# Reading an antibody interface on a cyanobacterial addiction module protein

The surface this antibody covers is mostly helical, with a short loop between the helices and a mixture of charged and hydrophobic side chains. It belongs to an addiction module protein from Cyanobacteriota, possibly a single domain of it.

Target sequence: MTQISPQTIYDNLEFIDRIDIAQSAAYRQLAVEALADPELSLEWRKAIADRLNQANNELTIHLVEEDSY

Starting antibody Fv: VH: QVQLLESGGKLVKPGGSLRLSCAASGFTLGDYNMIWIRQAPGKGLEWISYIFGVGGVAIYADSLMGRFTISRDNAKNSLYLQMNSLRTEDTAVYYCARDDLFILSDGGTVNTIAHWGQGTLVTVSS VL: DIVMTQSPLSLPVTPGEPASISCRSSQSLVNSKGKNYLEWYLQKPGQSPQLLIYLASNRFSGVPDRFSGSGSGTDFTLKISRVEAEDAGVYYCMQDLHKSITFGGGTKVEIK

Predicted structure:
């Protein structure tokens, strides 16, 4: 009955392009559910969203913004 | 260059509804986290709503009590704020903003609100 | 919800003199890696807010070095070493670490 930690959700997205399609879909769904969790810190929700967005756009992403400070 | 242009602010009676728009140019809106922030006349900044770039998941300030809805239309590169059951205390300038991801020199990351629109005034008055 | 308290509410300053603005948070703004999630914004008269400082002490691109941020945990300070006329406006602290985005009530800097 243990809830999956935000750290585990975040870490699972690191390997998303190196695992099978069914497991990839499950990890992405858990990440989307974390974004909707009002008990999760905004820091965690932003971190998960940033990584999920990169994973979802990996073939076309060139728009991850790297600003000079 | 990044630009955000809000529109749709006008005079509305209490209990009314209004939809604000934010037209984005210079970037693909659906790739970024976006924010609505308001400022009542002579008052401070108040966060309203946040929408993530992925999945359209949105969050709201508790003080709104479900009256406002953030959304976007990626085909039009536009962000929206639907405001219902308007009250006089909703009178404010409404800003659209982009929450930017910065990669730090140590490899860490941070999000900051680096781009703001000019705002659109909503007046709720009988 | 987190409460962000700024002082003073109004700060009249003679040009060339220093200014100091305080922000106190009802909860710690330190994340698990020791970073302070506190930002400073300036809203000049008639303009939209602009970012000055992120992570408590880092100046954003283009921000003059007369601006400096310091503090940790719950107590933060923005200092302007020599105020210029263009620095007039309302300064806001902000946190986005916890469950919401919260701004301080603002400090109005006026040039005398």
């Amino acid at each position: 009955m243990t809830q999956i930690s935000p750290q585990t959700i975040y870490d699972n997205l690191e390997f998303i392009d190196r695992i099978d399609i069914a497991q990839s879909a499950a990890y992405r769904q858990l990440a989307v559910e974390a974004l909707a969790d009002p008990e999760l810190s905004l820091e965690w929700r932003k971190a998960i969203a940033d990584r999920l967005n990169q994973a979802n756009n990996e073939l076309t992403i060139h728009l991850v913004e790297e600003d000079s400070y | 260059q990044v630009q955000l242009l809000e529109s749709g602010g006008k005079l509305v009676k209490p209990g009314g509804s209004l939809r604000l728009s934010c037209a984005a140019s210079g970037f693909t809106l659906g790739d970024y986290n976006m924010i609505w922030i308001r400022q009542a006349p002579g008052k401070g900044l108040e966060w309203i709503s946040y929408i993530f770039g992925v999945g359209g998941v949105a969050i709201y300030a508790d003080s709104l009590m479900g009256r406002f809805t953030i959304s976007r239309d990626n085909a039009k590169n536009s962000l929206y704020l639907q405001m219902n059951s308007l009250r006089t205390e909703d009178t404010a300038v409404y800003y659209c903003a982009r929450d930017d991801l910065f990669i730090l020199s140590d490899g860490g990351t941070v999000n900051t609100i680096a781009h703001w629109g000019q705002g659109t005034l909503v007046t709720v008055s009988s | 919800d987190i409460v962000m308290t700024q002082s003073p509410l109004s700060l009249p300053v003679t040009p060339g003199e220093p200014a100091s603005i305080s922000c106190r948070s009802s909860q710690s703004l330190v994340n698990s890696k020791g970073k302070n999630y506190l930002e400073w914004y300036l809203q000049k008269p008639g303009q939209s807010p602009q970012l000055l400082i992120y992570l408590a002490s880092n100046r954003f691109s283009g921000v003059p070095d007369r601006f400096s941020g310091s503090g940790s945990g719950t107590d933060f300070t923005l200092k302007i070493s020599r105020v210029e006329a263009e620095d007039a406006g309302v300064y806001y602290c902000m946190q986005d670490l916890h469950k919401s985005i919260t701004f301080g009530g603002g400090t109005k800097v006026e040039i005398k």

All structures and binding effects here come from computation, and none has been measured. Residues marked HC or LC belong to the antibody's heavy or light chain, and unmarked residues belong to the target. Numbering is sequential along each chain.

At the start, HC Asp99 and LC Asp96 form salt bridges with Lys46. HC CDR2 lies across Leu35, Ala36 and the helix from Arg45 to Asn53, while the LC meets Glu39, Leu42 and Glu43. Each trial alters the current lead and is compared with it.

## Trial 1

What happens to binding with valine in place of HC Arg98, histidine in place of LC Asn31 and glutamate in place of LC His98?

Prediction: Binding probably deteriorates, so the starting design remains the current lead.

LC His31 keeps the hydrogen bond and packing with Glu43, and LC Glu98 keeps the backbone bond to Leu42. Neither residue at HC 98 steadily touches the target. LC Leu97 even gains a backbone bond to Leu42, so the contacts leave the decline unexplained.

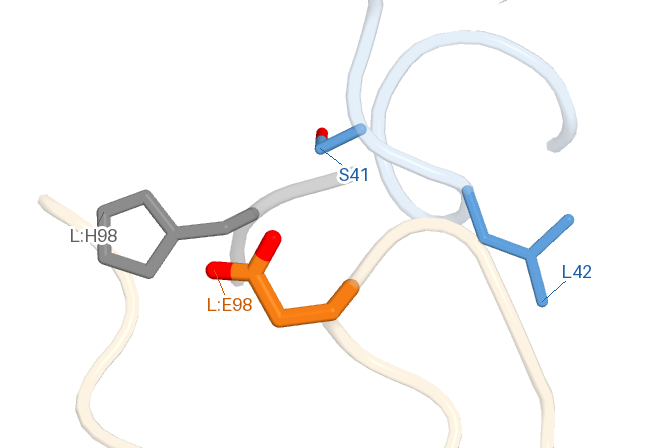
Glutamate in place of LC His98 near Ser41 and Leu42, with the old side chain gray, the new one orange and target residues blue. In every panel, a dashed line is a polar contact in that particular model; the text counts only contacts that most of the models share.

## Trial 2

Might a variant with tyrosine in place of LC Phe60 be expected to bind more poorly?

Prediction: No; binding should be similar, and the change is not kept.

Neither ring at this CDR2 position makes steady contact with the target, so the added hydroxyl apparently has little to offer.

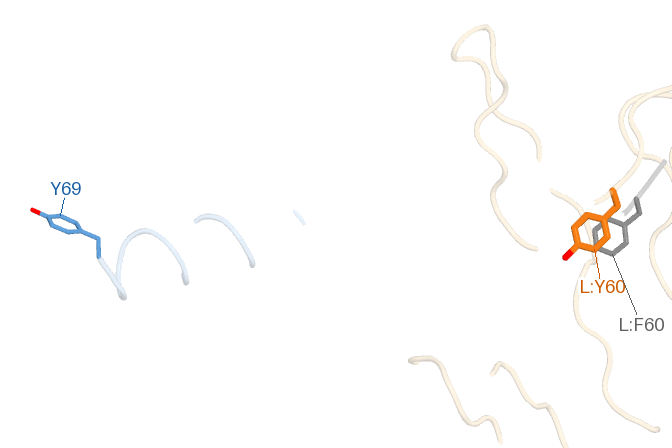
Tyrosine in place of LC Phe60, shown with Tyr69.

## Trial 3

Briefly: phenylalanine in place of HC Gly108, and binding?

Prediction: Improves it. This variant becomes the current lead.

Neither residue holds a steady target contact at this stage, so direct contacts do not explain the gain. Replacing flexible glycine may restrict the shapes that the long CDR3 loop can adopt.

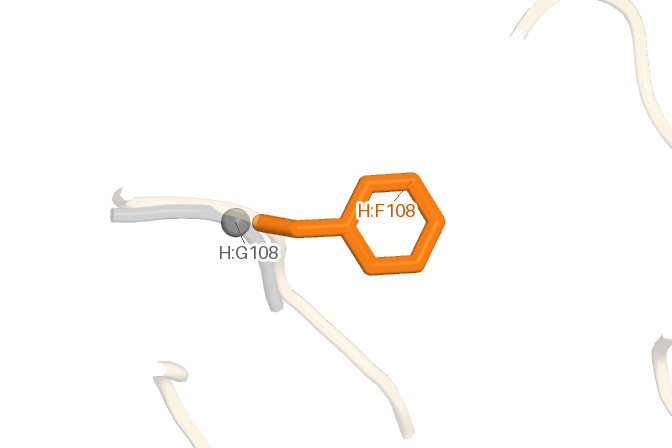
Phenylalanine in place of HC Gly108, with the old binder laid onto the new pose and no target residue close enough to draw.

## Trial 4

How does binding respond to arginine in place of HC Tyr32, phenylalanine in place of HC Leu101 and asparagine in place of LC Asp96?

Prediction: It probably weakens, and the current lead stands.

The antibody shifts on the target. HC Arg32 lacks the tyrosine's hydrogen bond to Thr60. HC Phe101 rests against Asp50 and Gln54 but loses a backbone bond to His62, and HC Phe102 leaves Val64. Neutral LC Asn96 gives up the salt bridge to Lys46. Any of these losses could contribute.

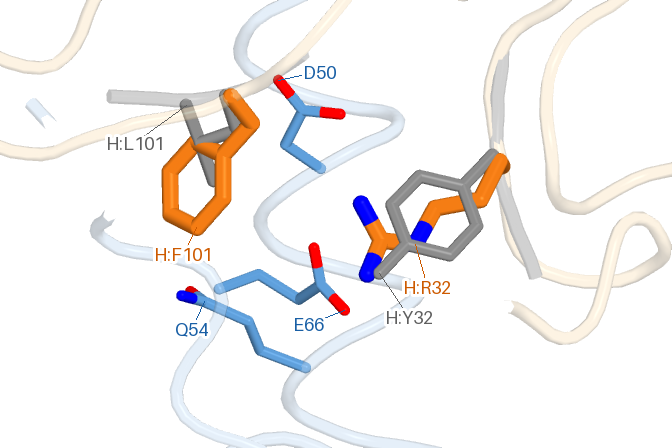
Phenylalanine in place of HC Leu101 and arginine in place of HC Tyr32, with Asp50, Gln54 and Glu66, the old binder laid onto the new pose.

## Trial 5

Should we expect poorer binding with asparagine in place of HC Asp31, glycine in place of HC Tyr50 and tryptophan in place of LC Ile101?

Prediction: Yes, far poorer. The current lead is retained.

The variant has no reliable placement on the target. In the current lead, HC Asp31 bonds through its backbone to Asn53, HC Tyr50 lies against Lys46, and LC Ile101 against Leu42. Removing one ring may leave a cavity while adding another crowds Leu42, but the effects cannot be separated.

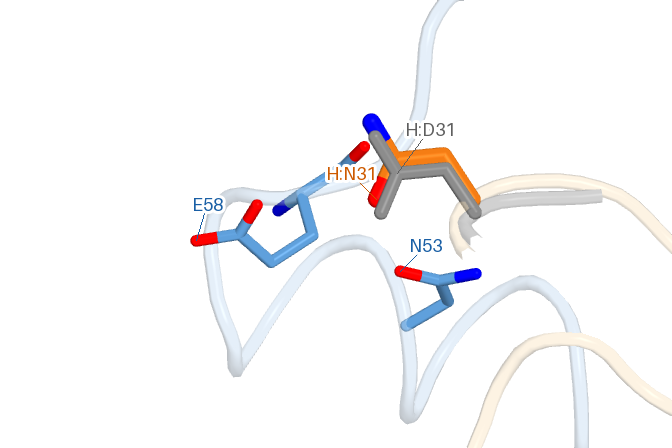
Asparagine in place of HC Asp31 near Asn53 and Glu58, with the variant laid onto the earlier design's pose.

## Trial 6

In short: glycine in place of HC Phe52, glutamate in place of HC Val57 and histidine in place of HC Leu104, and binding?

Prediction: Impairs it severely. None of these changes is kept.

No dependable arrangement of the complex emerges. All three original side chains supply hydrophobic packing: HC Phe52 against Arg45, Lys46 and Ala49, HC Val57 against Leu35 and Ala36, and HC Leu104 against Val64. Stripping away a ring and putting polar groups beside nonpolar surfaces plausibly undermines that fit.

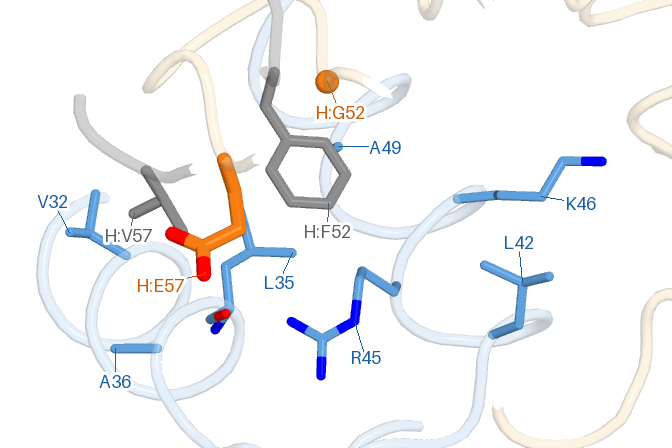
Glycine in place of HC Phe52 and glutamate in place of HC Val57, with Leu35, Ala36, Arg45, Lys46 and Ala49 among the target residues drawn.

## Trial 7

What happens to binding when the antibody carries tyrosine in place of HC Asp31?

Prediction: Binding probably stays level, and the aspartate remains.

Tyrosine removes a negative charge near Glu58 and leans against that residue, but the backbone bond to Asn53 disappears. Elsewhere, LC Tyr37 gains a hydrogen bond to Glu43. The gains and the loss may simply cancel.

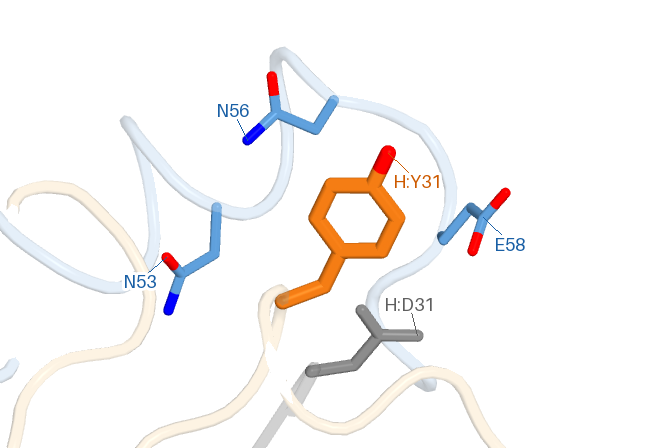
Tyrosine in place of HC Asp31, with Asn53, Asn56 and Glu58.

## Trial 8

Might binding suffer with glutamate in place of HC Val54, glycine in place of HC Leu104 and aspartate in place of LC Leu97?

Prediction: Yes, poorer binding is expected. The current lead is unchanged.

HC Glu54 makes hydrogen bonds to Asn53 and Asn56 but loses the valine's packing with Ala49 and Asn53. HC Gly104 no longer reaches Val64. LC Asp97 makes backbone bonds to Leu42 and Glu43, yet sets a negative charge beside that glutamate. The new hydrogen bonds, including others from HC CDR1, seem not to repay the lost packing and the repulsion.

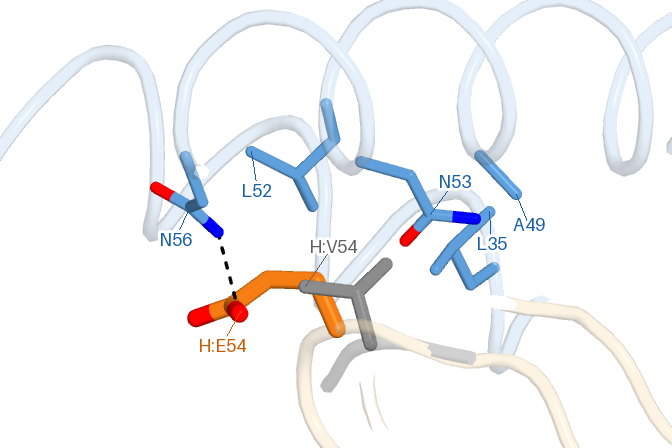
Glutamate in place of HC Val54, with Leu35, Ala49, Leu52, Asn53 and Asn56.

## Trial 9

Briefly: leucine in place of HC Asn33, glutamate in place of HC Asp100 and histidine in place of HC Leu101, and binding?

Prediction: Impairs it greatly, so the variant is set aside.

HC Leu33 touches Lys46 but cannot make the asparagine's hydrogen bond to Asp50. Positions HC 100 and 101 both lose their bonds to His62, and HC His101 only grazes Asp50. The antibody moves, parting HC Tyr50 from Lys46 and HC Phe102 from Val64. Together, the original residues probably help hold it in position.

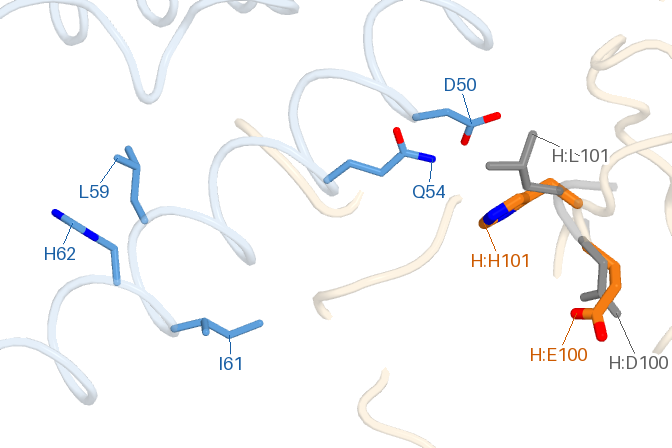
Histidine in place of HC Leu101 and glutamate in place of HC Asp100, with Asp50, Gln54, Leu59, Ile61 and His62.

## Trial 10

What does isoleucine in place of HC Phe52 do to binding?

Prediction: Binding probably deteriorates sharply, and the phenylalanine stays.

The ring spans Arg45, Lys46 and Ala49, whereas isoleucine reaches only Ala49. This lone change suggests that hydrophobicity is not enough here. Arginine and lysine have long hydrocarbon stems, and a broad, flat ring can cover them in a way that a small branched side chain apparently cannot.

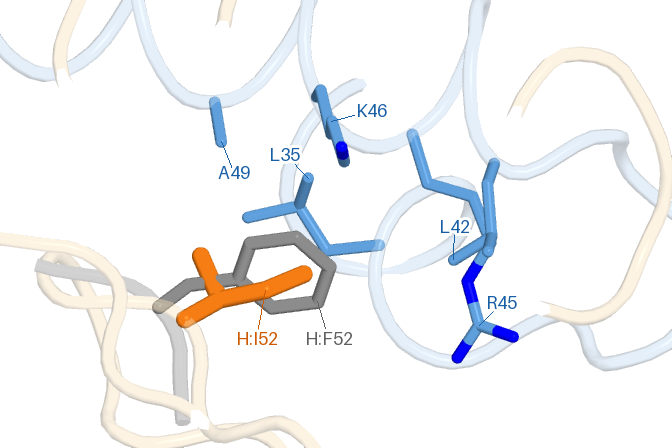
Isoleucine in place of HC Phe52, with Leu35, Leu42, Arg45, Lys46 and Ala49.

## Trial 11

Would poorer binding be expected with tyrosine in place of HC Phe52, arginine in place of HC Gly53 and phenylalanine in place of LC Asp96?

Prediction: Yes, much poorer. The current lead carries on.

The model cannot settle on a bound position. The changes add a hydroxyl to the ring beside Arg45 and Lys46, put a long charged side chain where glycine brushes Asn53, and remove a salt-bridge partner of Lys46. With so much altered, we cannot tell whether tyrosine alone would be tolerated.

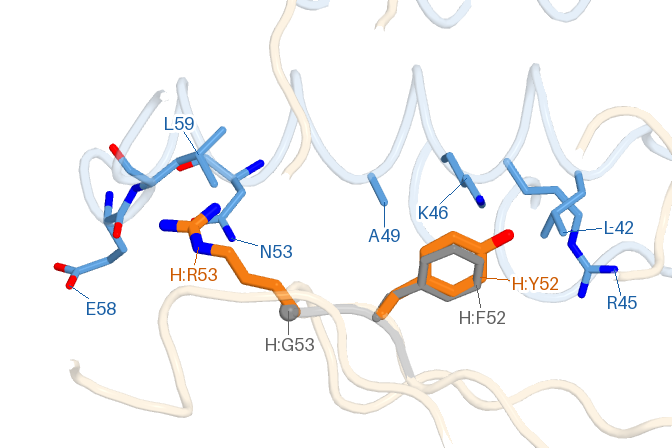
Tyrosine in place of HC Phe52 and arginine in place of HC Gly53 near Arg45, Lys46, Ala49 and Asn53, with the variant laid onto the earlier design's pose.

## Trial 12

In short: arginine in place of HC Tyr50, threonine in place of LC Tyr37 and isoleucine in place of LC Leu97, and binding?

Prediction: Impairs it badly. No change is carried forward.

The variant's placement is too uncertain to give contacts. In the current lead, HC Tyr50 lies against Lys46, which arginine could repel. LC Tyr37 and LC Leu97 both nestle against Glu43, and a shorter or differently branched side chain could loosen that fit.

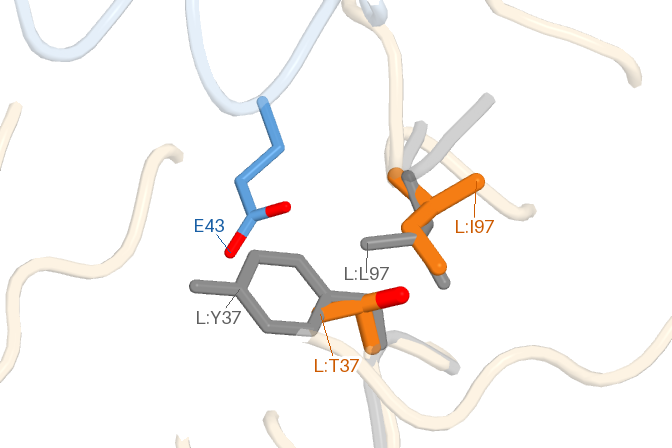
Isoleucine in place of LC Leu97 and threonine in place of LC Tyr37 near Glu43, with the variant laid onto the earlier design's pose.

## Trial 13

What happens to binding with proline in place of HC Leu101?

Prediction: Binding probably improves. Proline joins HC Phe108 in the current lead.

Proline keeps the packing with Asp50 and adds Ile61, although the backbone bond to His62 is lost. HC Asp31 gains contact with Asn57, and HC Val54 with Asn56. The compact ring may stiffen CDR3 in a useful shape, which the phenylalanine and histidine tried here would not do.

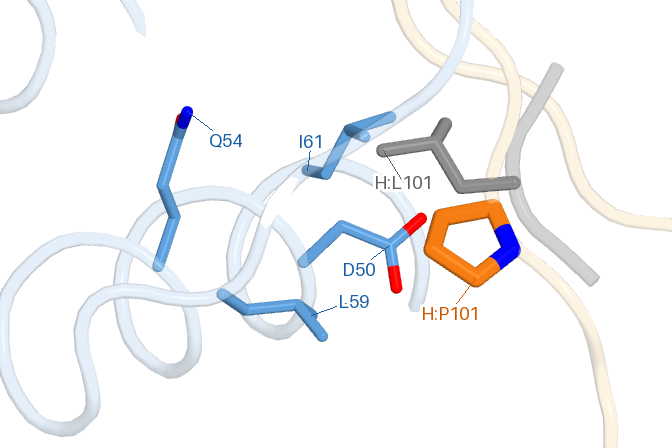
Proline in place of HC Leu101, with Asp50, Gln54, Leu59 and Ile61.

## Trial 14

Might a variant with tyrosine in place of HC Thr109 bind more poorly?

Prediction: No; binding should be similar, and the current lead stands.

Tyrosine keeps the backbone bond to Tyr10 and extends the packing from Asp50 to Tyr10, Ala47 and Arg51. However, the threonine's side-chain bond to Tyr10 goes, as does a bond from LC Lys33 to Gln7. Wider coverage seems to be offset by lost hydrogen bonds.

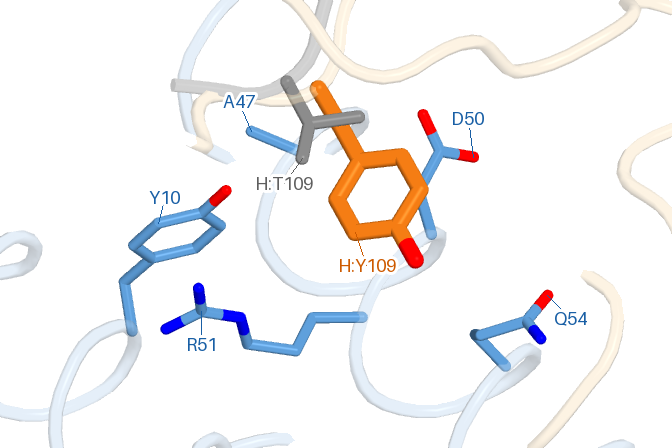
Tyrosine in place of HC Thr109, with Tyr10, Ala47, Asp50, Arg51 and Gln54.

## Trial 15

Briefly: leucine in place of HC Gly53, and binding?

Prediction: Impairs it, so the leucine is dropped.

Leucine presses against Asn53, which glycine only brushes, and HC Phe52 gains contact with Leu42. Meanwhile, HC Asp31 leaves Asn57 and HC Tyr32 leaves Leu59. There may be too little room against the helix for a bulky side chain.

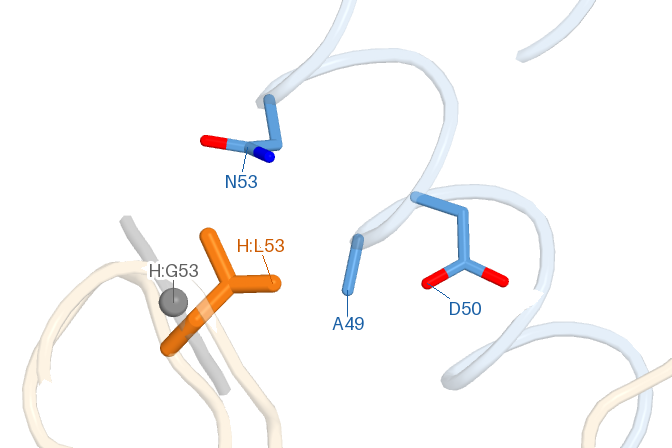
Leucine in place of HC Gly53, with Ala49, Asp50 and Asn53.

## Trial 16

How does binding respond to alanine in place of HC Gly53, tyrosine in place of HC Thr109 and aspartate in place of HC Asn111?

Prediction: It probably improves, and all three changes enter the current lead.

HC Ala53 only skims Asn53, and HC Tyr109 again covers Tyr10, Ala47, Asp50 and Arg51. HC Asp111 stays against Lys46, where a negative charge may help, but trades a hydrogen bond to Asp50 for possible repulsion. HC Asp31 regains its backbone bond to Asn53, and HC Val54 regains Ala49.

The Asn57 and Leu59 contacts vanish here too, so their loss alone cannot explain trial 15. Tyrosine by itself makes little predicted difference and the other two changes are never isolated, so the credit belongs to the combination.

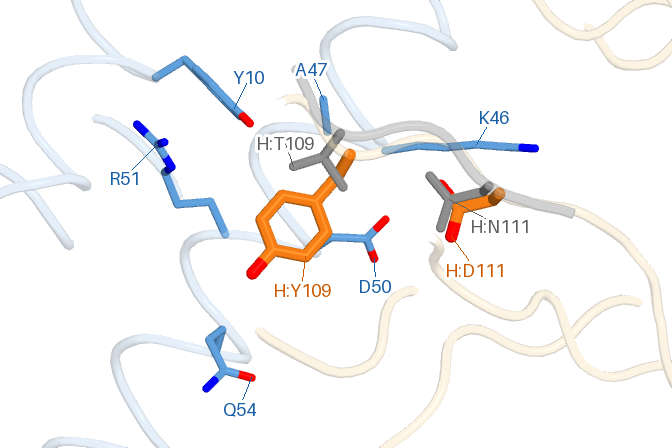
Tyrosine in place of HC Thr109 and aspartate in place of HC Asn111, with Tyr10, Lys46, Ala47, Asp50, Arg51 and Gln54.

## What this target wants from a binder

The best design comes from trial 16 and is predicted to bind far better than the start, with a confidently modelled interface. It carries HC Ala53, HC Pro101, HC Phe108, HC Tyr109 and HC Asp111. In this complex, HC Phe108 now rests against Tyr10, Glu43, Trp44 and Ala47.

Final antibody Fv: VH: QVQLLESGGKLVKPGGSLRLSCAASGFTLGDYNMIWIRQAPGKGLEWISYIFAVGGVAIYADSLMGRFTISRDNAKNSLYLQMNSLRTEDTAVYYCARDDPFILSDGFYVDTIAHWGQGTLVTVSS VL: DIVMTQSPLSLPVTPGEPASISCRSSQSLVNSKGKNYLEWYLQKPGQSPQLLIYLASNRFSGVPDRFSGSGSGTDFTLKISRVEAEDAGVYYCMQDLHKSITFGGGTKVEIK

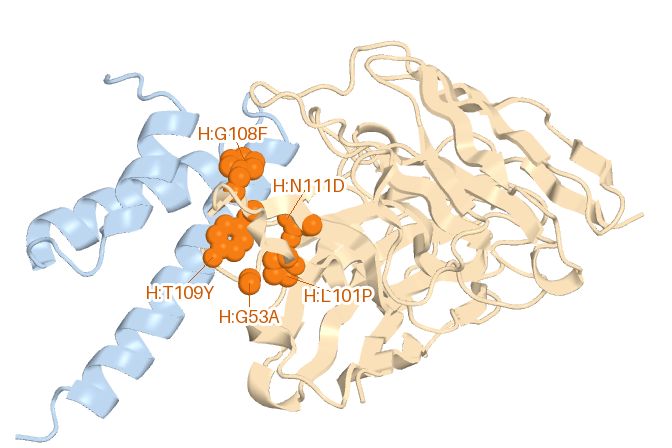
The whole final complex, with the target pale blue, the binder pale orange and side chains that differ from the start as orange spheres.

The predictions favor surrounding Lys46 with acidic partners at HC 99 and LC 96 and aromatic rings at HC 50 and 52, with the clearest evidence for HC Phe52. They also favor a small residue at HC 53, proline at HC 101 and phenylalanine at HC 108. The best design keeps small hydrophobic side chains at HC 54 and 57 against the helices, and HC Asn33 as a hydrogen-bond donor to Asp50. Its LC holds Glu43 through LC Asn31, LC Tyr37 and LC Leu97, and pairs LC Lys99 with Glu39.

The predictions argue against giving up the ring at HC 52 or adding bulk at HC 53. Less certainly, because the evidence comes from combined changes, they discourage removing the partners of Lys46 or putting acidic side chains at HC 54, HC 57 or LC 97.